# Mutational analysis of an antibody Fv against a PepSY-like protein

The target was a putative beta-lactamase-inhibitor-like, PepSY-like domain-containing protein from Duncaniella dubosii, or possibly a single domain of it.

Target sequence: MVYRTILSGSGVKSFSQNDSGYKVKITNGASLSFDTEYSWTFIDGNGVRLPEVIVYNQLPPALFNYLQGIEQQADVYAMSRDKTYYKLTMHDTIIIYEISTGKISYPDGKTLDT

Starting antibody Fv: VH: QVQLQESGPGLVAPSQSLSITCTVSGFSLTSFGVNWVRQPPGKGLEWLGMIGTGGSTSYNSALKSRLSISKDNSKSQVFLKMNSLHTDDTARYYCARSGIHALAYWGQGTTLTVSS VL: DIVLTQSPASLSASVGETVTITCRASGNIGKLLAWYQQKQGKSPQLLVYYASNLADGVPSRFSGSGSGTQYSLKINSLQPEDFGSYYCQHRYYLPRTFGGGTKLEIK

The predicted pose of the binder on its target:
């Protein structure tokens, strides 16, 4: 699903598989990683901002609404996730979203008050 | 604790180049961008540019042709270079860490005087 | 580039007065505006982020407001330590820009 949106107008450059999952590199420079159940774990624009439609479709609604409320939804360069967290690489900083609580913080655990 | 400290040459002749180093501690340059801001004597703050988490740079539009910002993540250092100095470049130069909202952490600044 | 126009450029006031400083943006900046205080000889200090949120340790006599292109910093009951310069800055676009500053002096 997510790779179809990223592949729009582009193709697969390379594909690899290991015990942890799959990695796809796109001719437009983007990279995707998936777990063994084909759920994405990493989406990387490789220095290019991710399309807002990908950010909207792939993030929890509360996290996307936070970004939209601060008008940063177009500033996401990469995203990763596991069962506990989403991690967003923004231009100015990295932010962490904890799935169980909805808490958004810097990588050191400090809140985004500053 | 988060700290930033600027160091530079103090006095430089016109037409020469400036090189200022911002040394940071208490955070990783892969997690936070760094901004450069200057302030001429008795005047306001002027944003010079920044380097983002991934190494992308952006610059003040009026100064872009003379500015270069780079970093060394492993040394926790950010570098400002400015070419073709004029006496109008005399100022205090600050580095500041980007948060998602604002610049909460600033260095003490270092003074550059451009004089013949 | 977004131009931030601060008003007034300078202001004289007495301890105990209430003052308001404004920042007008040349385009919508979506509350992505911060206010900084700079005392003579010191580095700038963050006062307000996201238009209205006080930074840690900032007294409640400071308040920020605004949206779109119009923003204000209000200081109630001025104290001696509030005199200095005030700057707005946006982070809506690159390049970032500062306002021209407002110097707040004792009357």
């Amino acid at each position: 699903m997510v790779y179809r949106t990223i592949l729009s107008g582009s193709g697969v450059k390379s594909f690899s598989q290991n015990d942890s999952g799959y990695k796809v590199k796109i001719t437009n420079g983007a990279s995707l990683s998936f777990d063994t159940e084909y759920s994405w774990t990493f989406i990387d624009g490789n220095g290019v901002r991710l399309p807002e439609v990908i950010v909207y479709n792939q993030l929890p609604p509360a996290l996307f609404n936070y970004l939209q409320g601060i008008e940063q939804q177009a500033d996401v360069y990469a995203m990763s996730r596991d069962k506990t967290y989403y991690k967003l690489t923004m231009h100015d900083t990295i932010i962490i979203y904890e799935i169980s609580t909805g808490k958004i913080s810097y990588p050191d655990g400090k809140t985004l008050d500053t | 604790q988060v700290q930033l400290q600027e160091s530079g040459p103090g006095l430089v002749a016109p037409s020469q180049s400036l090189s200022i180093t911002c040394t940071v501690s208490g955070f990783s340059l892969t997690s936070f961008g760094v901004n450069w801001v200057r302030q001429p004597p008795g005047k306001g703050l002027e944003w010079l540019g920044m380097i983002g988490t991934g190494g992308s740079t952006s610059y003040n539009s009026a100064l872009k042709s003379r500015l270069s910002i780079s970093k060394d993540n492993s040394k926790s250092q950010v570098f400002l270079k400015m070419n073709s100095l004029h006496t109008d470049d005399t100022a205090r130069y600050y580095c500041a860490r980007s948060g998602i909202h604002a610049l909460a952490y600033w260095g003490q600044g270092t003074t550059l005087t451009v004089s013949s | 580039d977004i131009v931030l126009t601060q008003s007034p450029a300078s202001l004289s006031a007495s301890v105990g007065e209430t003052v308001t400083i404004t920042c007008r943006a040349s385009g919508n900046i979506g509350k992505l505006l911060a206010w900084y205080q700079q005392k003579q000889g010191k580095s700038p200090q963050l006062l307000v982020y996201y238009a209205s949120n006080l930074a840690d340790g900032v007294p409640s006599r400071f308040s920020g407001s605004g949206s779109g292109t119009q923003y204000s910093l209000k200081i109630n009951s001025l104290q001696p330590e509030d005199f200095g310069s005030y700057y707005c800055q946006h982070r809506y676009y690159l390049p970032r820009t500062f306002g021209g500053g407002t110097k707040l002096e004792i009357k």

The starting site centred on the target's His91–Asp92–Thr93 loop and extended to the helix carrying Ile70 and the loop carrying Tyr106 and Pro107. All complexes were computer models, and all binding outcomes were predictions drawn from them rather than measurements. Residues are numbered sequentially along each chain, not by an antibody scheme. Each design was made from, and compared with, the best so far, termed the incumbent.

Design 1. As modelled, heavy-chain S56N was a loss for binding. Ser56, in CDR-H2, had only grazed target His91, and the asparagine variant could not be placed reliably on the target. So marginal a contact did not explain the loss, and the starting Fv remained the incumbent.

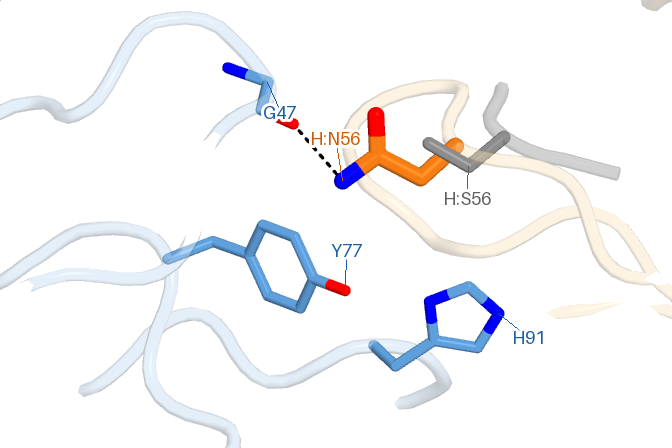
Heavy-chain S56N near target Gly47, Tyr77 and His91, with the old side chain gray, the new one orange and target residues blue. These views use one predicted model apiece and draw its polar contacts as dashes; the text follows the consensus of the predictions, so the two can differ.

Design 2. Swapping in heavy-chain S98H with light-chain Y50F and L94Y left a weaker predicted binder. Heavy-chain Ser98 had hydrogen-bonded to target Asp92. Light-chain Tyr50 had hydrogen-bonded to the target's Gly69 backbone and lain against Ile70, while light-chain Leu94 had rested on target His91. Phenylalanine lacks the hydroxyl for the Gly69 bond, and the other replacements added bulk beside the central loop. With no dependable complex, the causes could not be separated, and all three mutations were dropped.

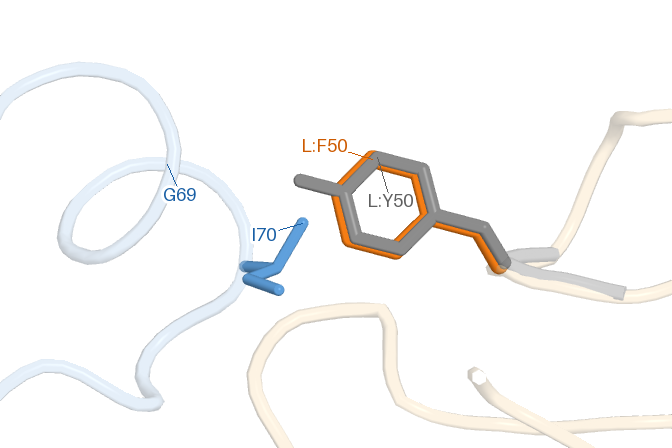
Light-chain Y50F, overlaid on the earlier pose, beside target Gly69 and Ile70.

Design 3. Introduced into CDR-H1, heavy-chain S31N was a predicted improvement for binding. Like serine, asparagine made a backbone hydrogen bond to target Thr93, paired main chain to main chain with Ile94 and leaned on Pro107. The unchanged contacts did not account for the gain. This design became the incumbent.

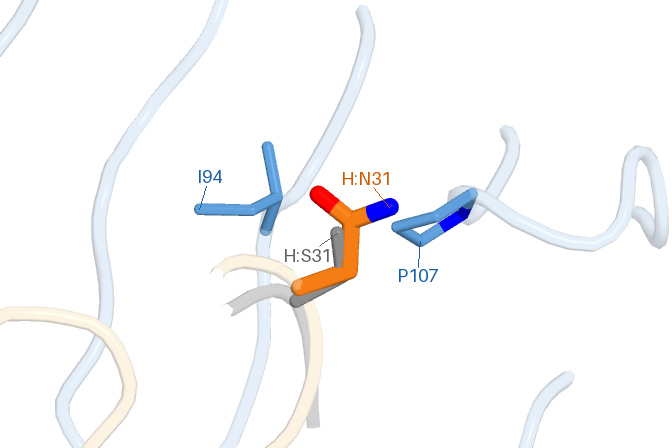
Heavy-chain S31N beside target Ile94 and Pro107.

Design 4. Heavy-chain M50H appeared in the models to diminish affinity sharply. Met50, in CDR-H2, had lain against target His91 and Asp92, and the histidine variant had no well-defined binding mode. A rigid, polar ring may have fitted this loop less well than a flexible, nonpolar chain. Methionine was retained.

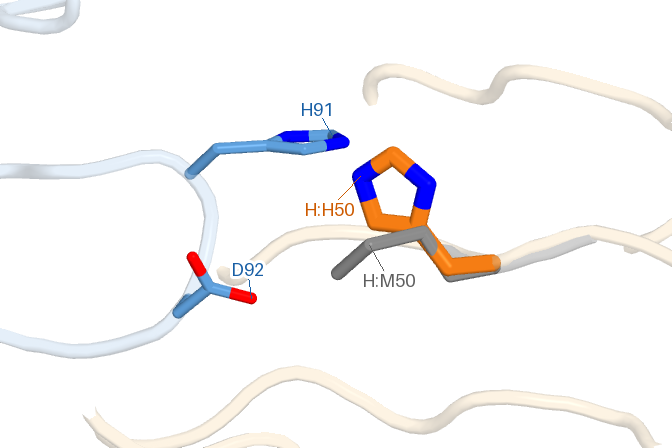
Heavy-chain M50H, overlaid on the earlier pose, beside target His91 and Asp92.

Design 5. Engineered into the incumbent, the heavy-chain I100V mutation loosened predicted binding. Ile100, in CDR-H3, had nestled against target Met90, Thr93 and Tyr106, whereas valine kept only the Tyr106 contact. One carbon shorter, it probably underfilled this largely hydrophobic patch, and it was not kept.

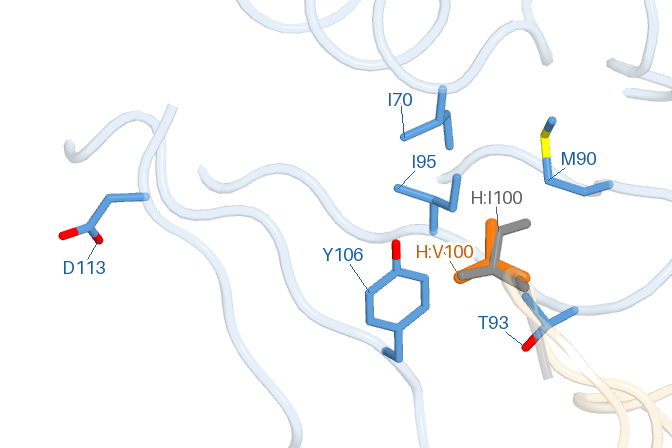
Heavy-chain I100V among target Ile70, Met90, Thr93 and Tyr106.

Design 6. By prediction, heavy-chain F32N with light-chain L94T was a large loss for binding. Heavy-chain Phe32, in CDR-H1, had covered target Thr93, Pro107 and Asp108, and light-chain Leu94, in CDR-L3, had contacted target His91. Both replacements were smaller and more polar, and the variant's position on the target was uncertain. Lost nonpolar packing was a plausible cause, though neither mutation was tested alone. The incumbent stood.

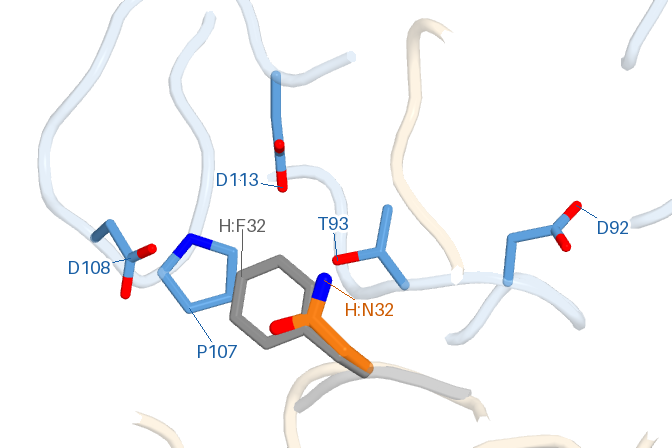
Heavy-chain F32N, overlaid on the earlier pose, near target Thr93, Pro107 and Asp108.

Design 7. Substituting heavy-chain R97K and I100L together with light-chain R91L produced a weaker computed binder. Heavy-chain Arg97 had formed a salt bridge with target Asp108, but lysine found no stable partner. Heavy-chain Leu100 exchanged the isoleucine's packing for contact with target Ile70 and a backbone hydrogen bond to Tyr106. Light-chain Leu91 merely brushed target Gln72, where arginine had formed a salt bridge with Asp92. The hydrogen bond from heavy-chain Ser98 to target Asp92 also disappeared. Poorer pairing with the target's aspartates probably contributed, and the set was discarded.

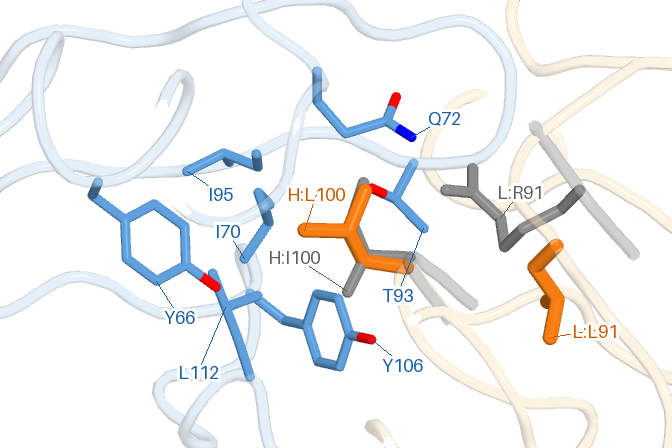
Heavy-chain I100L and light-chain R91L near target Ile70, Gln72, Thr93 and Tyr106.

Design 8. Introduced together, heavy-chain G99A and I100P and light-chain Y49F were a major setback for modelled binding. Heavy-chain Gly99 had lightly touched target Asp92 and Thr114, and its neighbour Ile100 had filled the patch by Met90 and Tyr106. Light-chain Tyr49, in the framework, had made no lasting contact. No trustworthy complex emerged. Proline restricts the backbone and may have distorted CDR-H3, but its effect was not isolated. None of the mutations was kept.

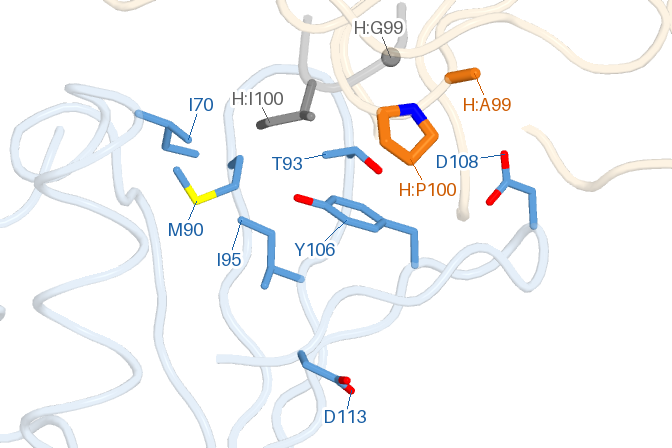
Heavy-chain I100P and G99A near target Met90, Thr93, Tyr106 and Asp108.

Design 9. Heavy-chain M50T seemed to reduce computed affinity. The methionine's contacts with target His91 and Asp92 gave way to an unresolved binding mode. The loss was milder than with histidine, but both results suggested that a long, flexible, nonpolar side chain suited this position. Met50 again stayed.

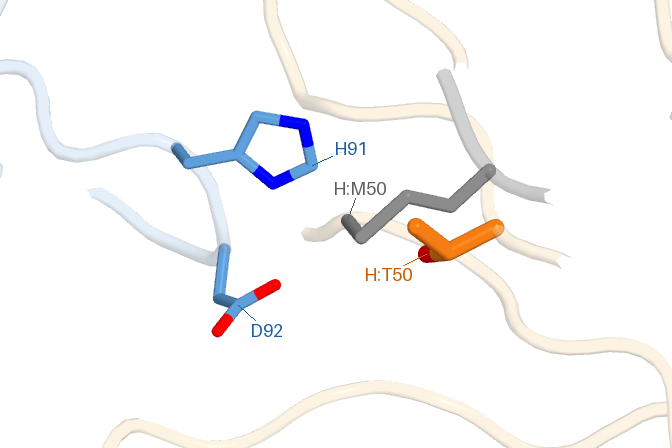
Heavy-chain M50T beside target His91 and Asp92.

Design 10. Built into the incumbent, the heavy-chain G99T and A104E mutations tightened predicted binding. Both lay in CDR-H3. Thr99, like glycine, only skimmed target Asp92, and it no longer touched Thr114. Ala104 had rested on target Thr114, whereas glutamate formed a salt bridge with Lys110, albeit close to the like charge of Asp108. Heavy-chain Asn31 lost its main-chain bond to target Ile94. The new ion pair may have outweighed these costs, although the mutations were not separated. Both entered the new incumbent.

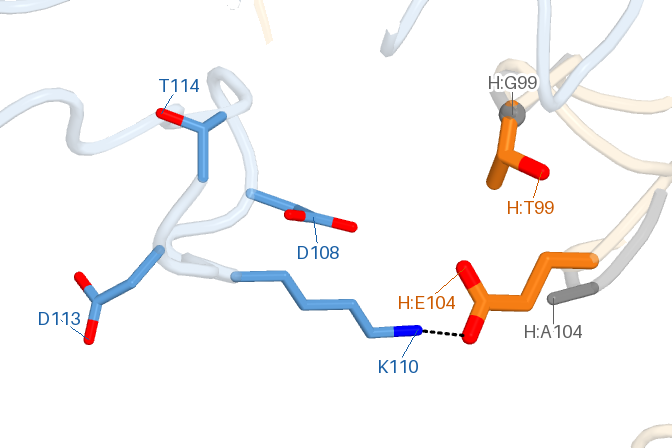
Heavy-chain A104E and G99T near target Asp108, Lys110 and Thr114.

Design 11. As modelled, heavy-chain G54R with light-chain A51T was a loss for binding. Heavy-chain Gly54, in CDR-H2, had made no consistent contact, while arginine reached a salt bridge with target Asp44 and lay against Thr89. Light-chain position 51 engaged the target neither before nor after. Elsewhere on the heavy chain, Asn31 regained its bond to target Ile94, Arg97 paired again with target Asp108, Phe32 shifted from that aspartate to target Tyr106, and Glu104 no longer crowded it. However, heavy-chain Ser98 lost its hydrogen bond to target Asp92. That bond may have mattered more than the gains, but the contacts gave no clear answer. The incumbent was unchanged.

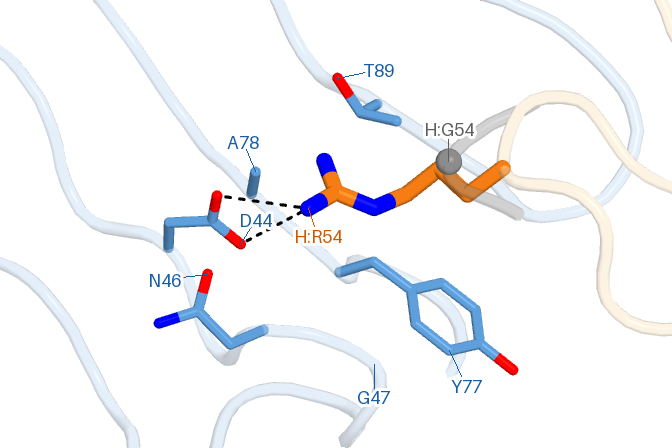
Heavy-chain G54R near target Asp44, Tyr77 and Thr89.

Design 12. Swapping in heavy-chain N31W, G52L and S58G left a much weaker predicted binder. Asn31 had made a backbone hydrogen bond to target Thr93 and leaned on Pro107, while Gly52 and Ser58, in CDR-H2, had only skirted target His91. The variant could not be positioned with confidence. Tryptophan and leucine may have crowded a close approach to the target, but no single mutation could be blamed. All were dropped.

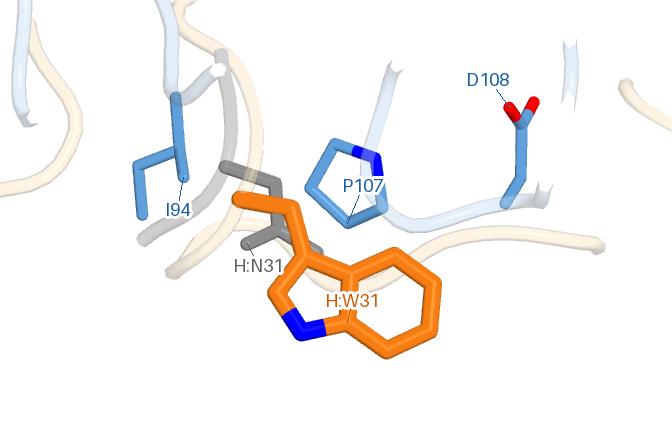
Heavy-chain N31W near target Ile94, Pro107 and Asp108.

Design 13. Introduced alone, heavy-chain S98G was a severe setback for predicted binding. Ser98, in CDR-H3, had sat against target Asp92 and hydrogen-bonded to it, and the glycine variant gave no reliable complex. Glycine removes the hydroxyl and adds backbone flexibility, either of which could have mattered. Serine was retained.

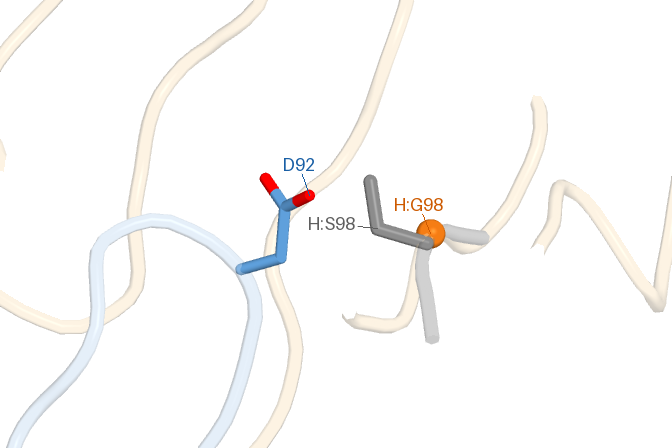
Heavy-chain S98G beside target Asp92.

Design 14. Heavy-chain S98H appeared to diminish modelled affinity greatly. Again, serine's hydrogen bond to target Asp92 gave way to an ill-defined complex. Histidine can donate a hydrogen bond but is much larger, so this result and the glycine result together suggested a need for a small donor. The incumbent held.

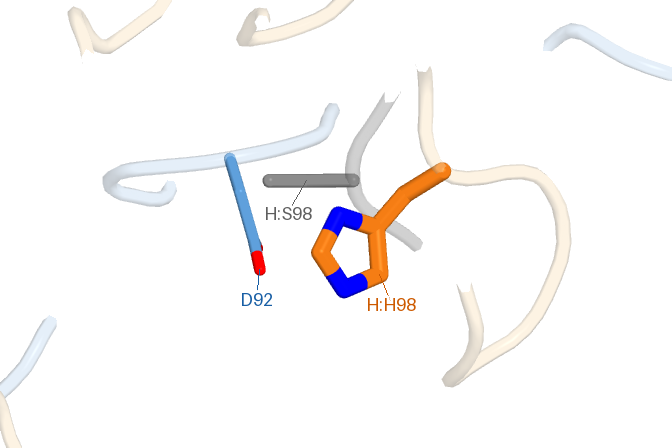
Heavy-chain S98H beside target Asp92.

Design 15. Engineered into the incumbent, heavy-chain G54R with light-chain Y93S and L94S tightened predicted binding. Where glycine had made no contact, heavy-chain Arg54 formed a salt bridge with target Asp44 and lay along Tyr77 and Thr89. Neither new CDR-L3 serine engaged the target, and of their predecessors only Leu94 had, faintly, at target Arg49 and His91. Heavy-chain Asn31, Phe32 and Arg97 changed contacts as in design 11, and heavy-chain Ile100 lost a contact with target Gln72. This time heavy-chain Ser98 kept its bond to target Asp92, which may explain the different outcome, although the light-chain mutations also differed. All three mutations were carried forward.

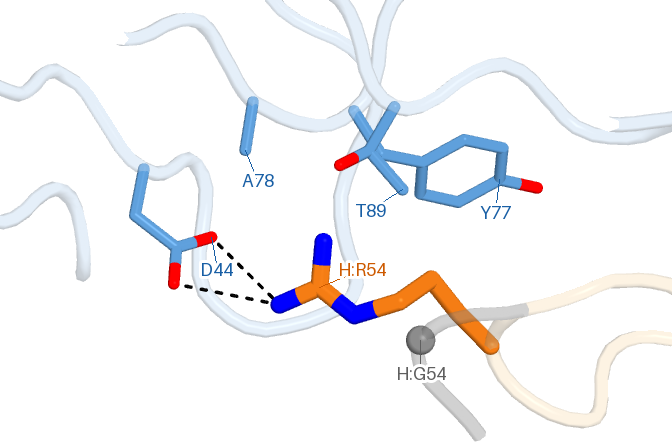
Heavy-chain G54R near target Asp44, Tyr77, Ala78 and Thr89.

Design 15 was the best overall, with a confidently modelled interface and far better predicted binding than the start. It carried heavy-chain S31N, G54R, G99T and A104E and light-chain Y93S and L94S.

Final antibody Fv: VH: QVQLQESGPGLVAPSQSLSITCTVSGFSLTNFGVNWVRQPPGKGLEWLGMIGTRGSTSYNSALKSRLSISKDNSKSQVFLKMNSLHTDDTARYYCARSTIHALEYWGQGTTLTVSS VL: DIVLTQSPASLSASVGETVTITCRASGNIGKLLAWYQQKQGKSPQLLVYYASNLADGVPSRFSGSGSGTQYSLKINSLQPEDFGSYYCQHRYSSPRTFGGGTKLEIK

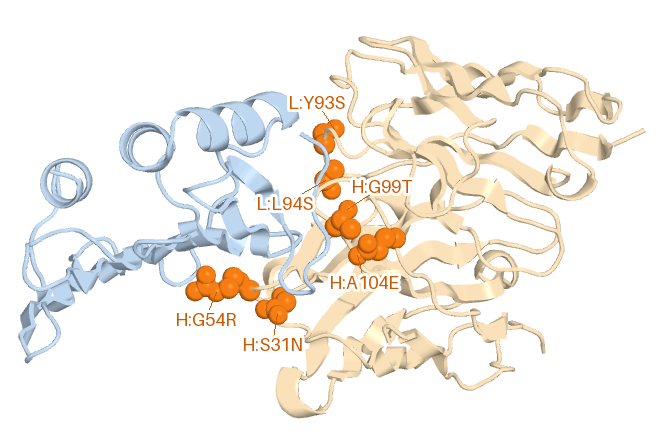
The final complex, with the target pale blue, the binder pale orange and side chains that differ from the start as orange spheres.

Overall, the predictions favoured a binder organised around target Asp92, with a small hydrogen-bond donor at heavy-chain Ser98 and positive charges at light-chain Arg91 and Arg96. Heavy-chain Asn31, Gly33 and Thr53 held the target's Met90–Ile94 segment through backbone hydrogen bonds. The surrounding packing favoured flexible heavy-chain Met50 against target His91, aromatic heavy-chain Phe32 against target Tyr106 and Pro107, and heavy-chain Ile100 filling the patch between target Ile70, Met90, Thr93 and Tyr106. At the rim, heavy-chain Arg54, Arg97 and Glu104 complemented target Asp44, Asp108 and Lys110, respectively, though none was tested alone. The predictions disfavoured removing or enlarging the side chain at heavy-chain position 98, shortening Ile100 and placing histidine or threonine at heavy-chain position 50. They also suggested avoiding new rim contacts that come at the expense of those to target Asp92.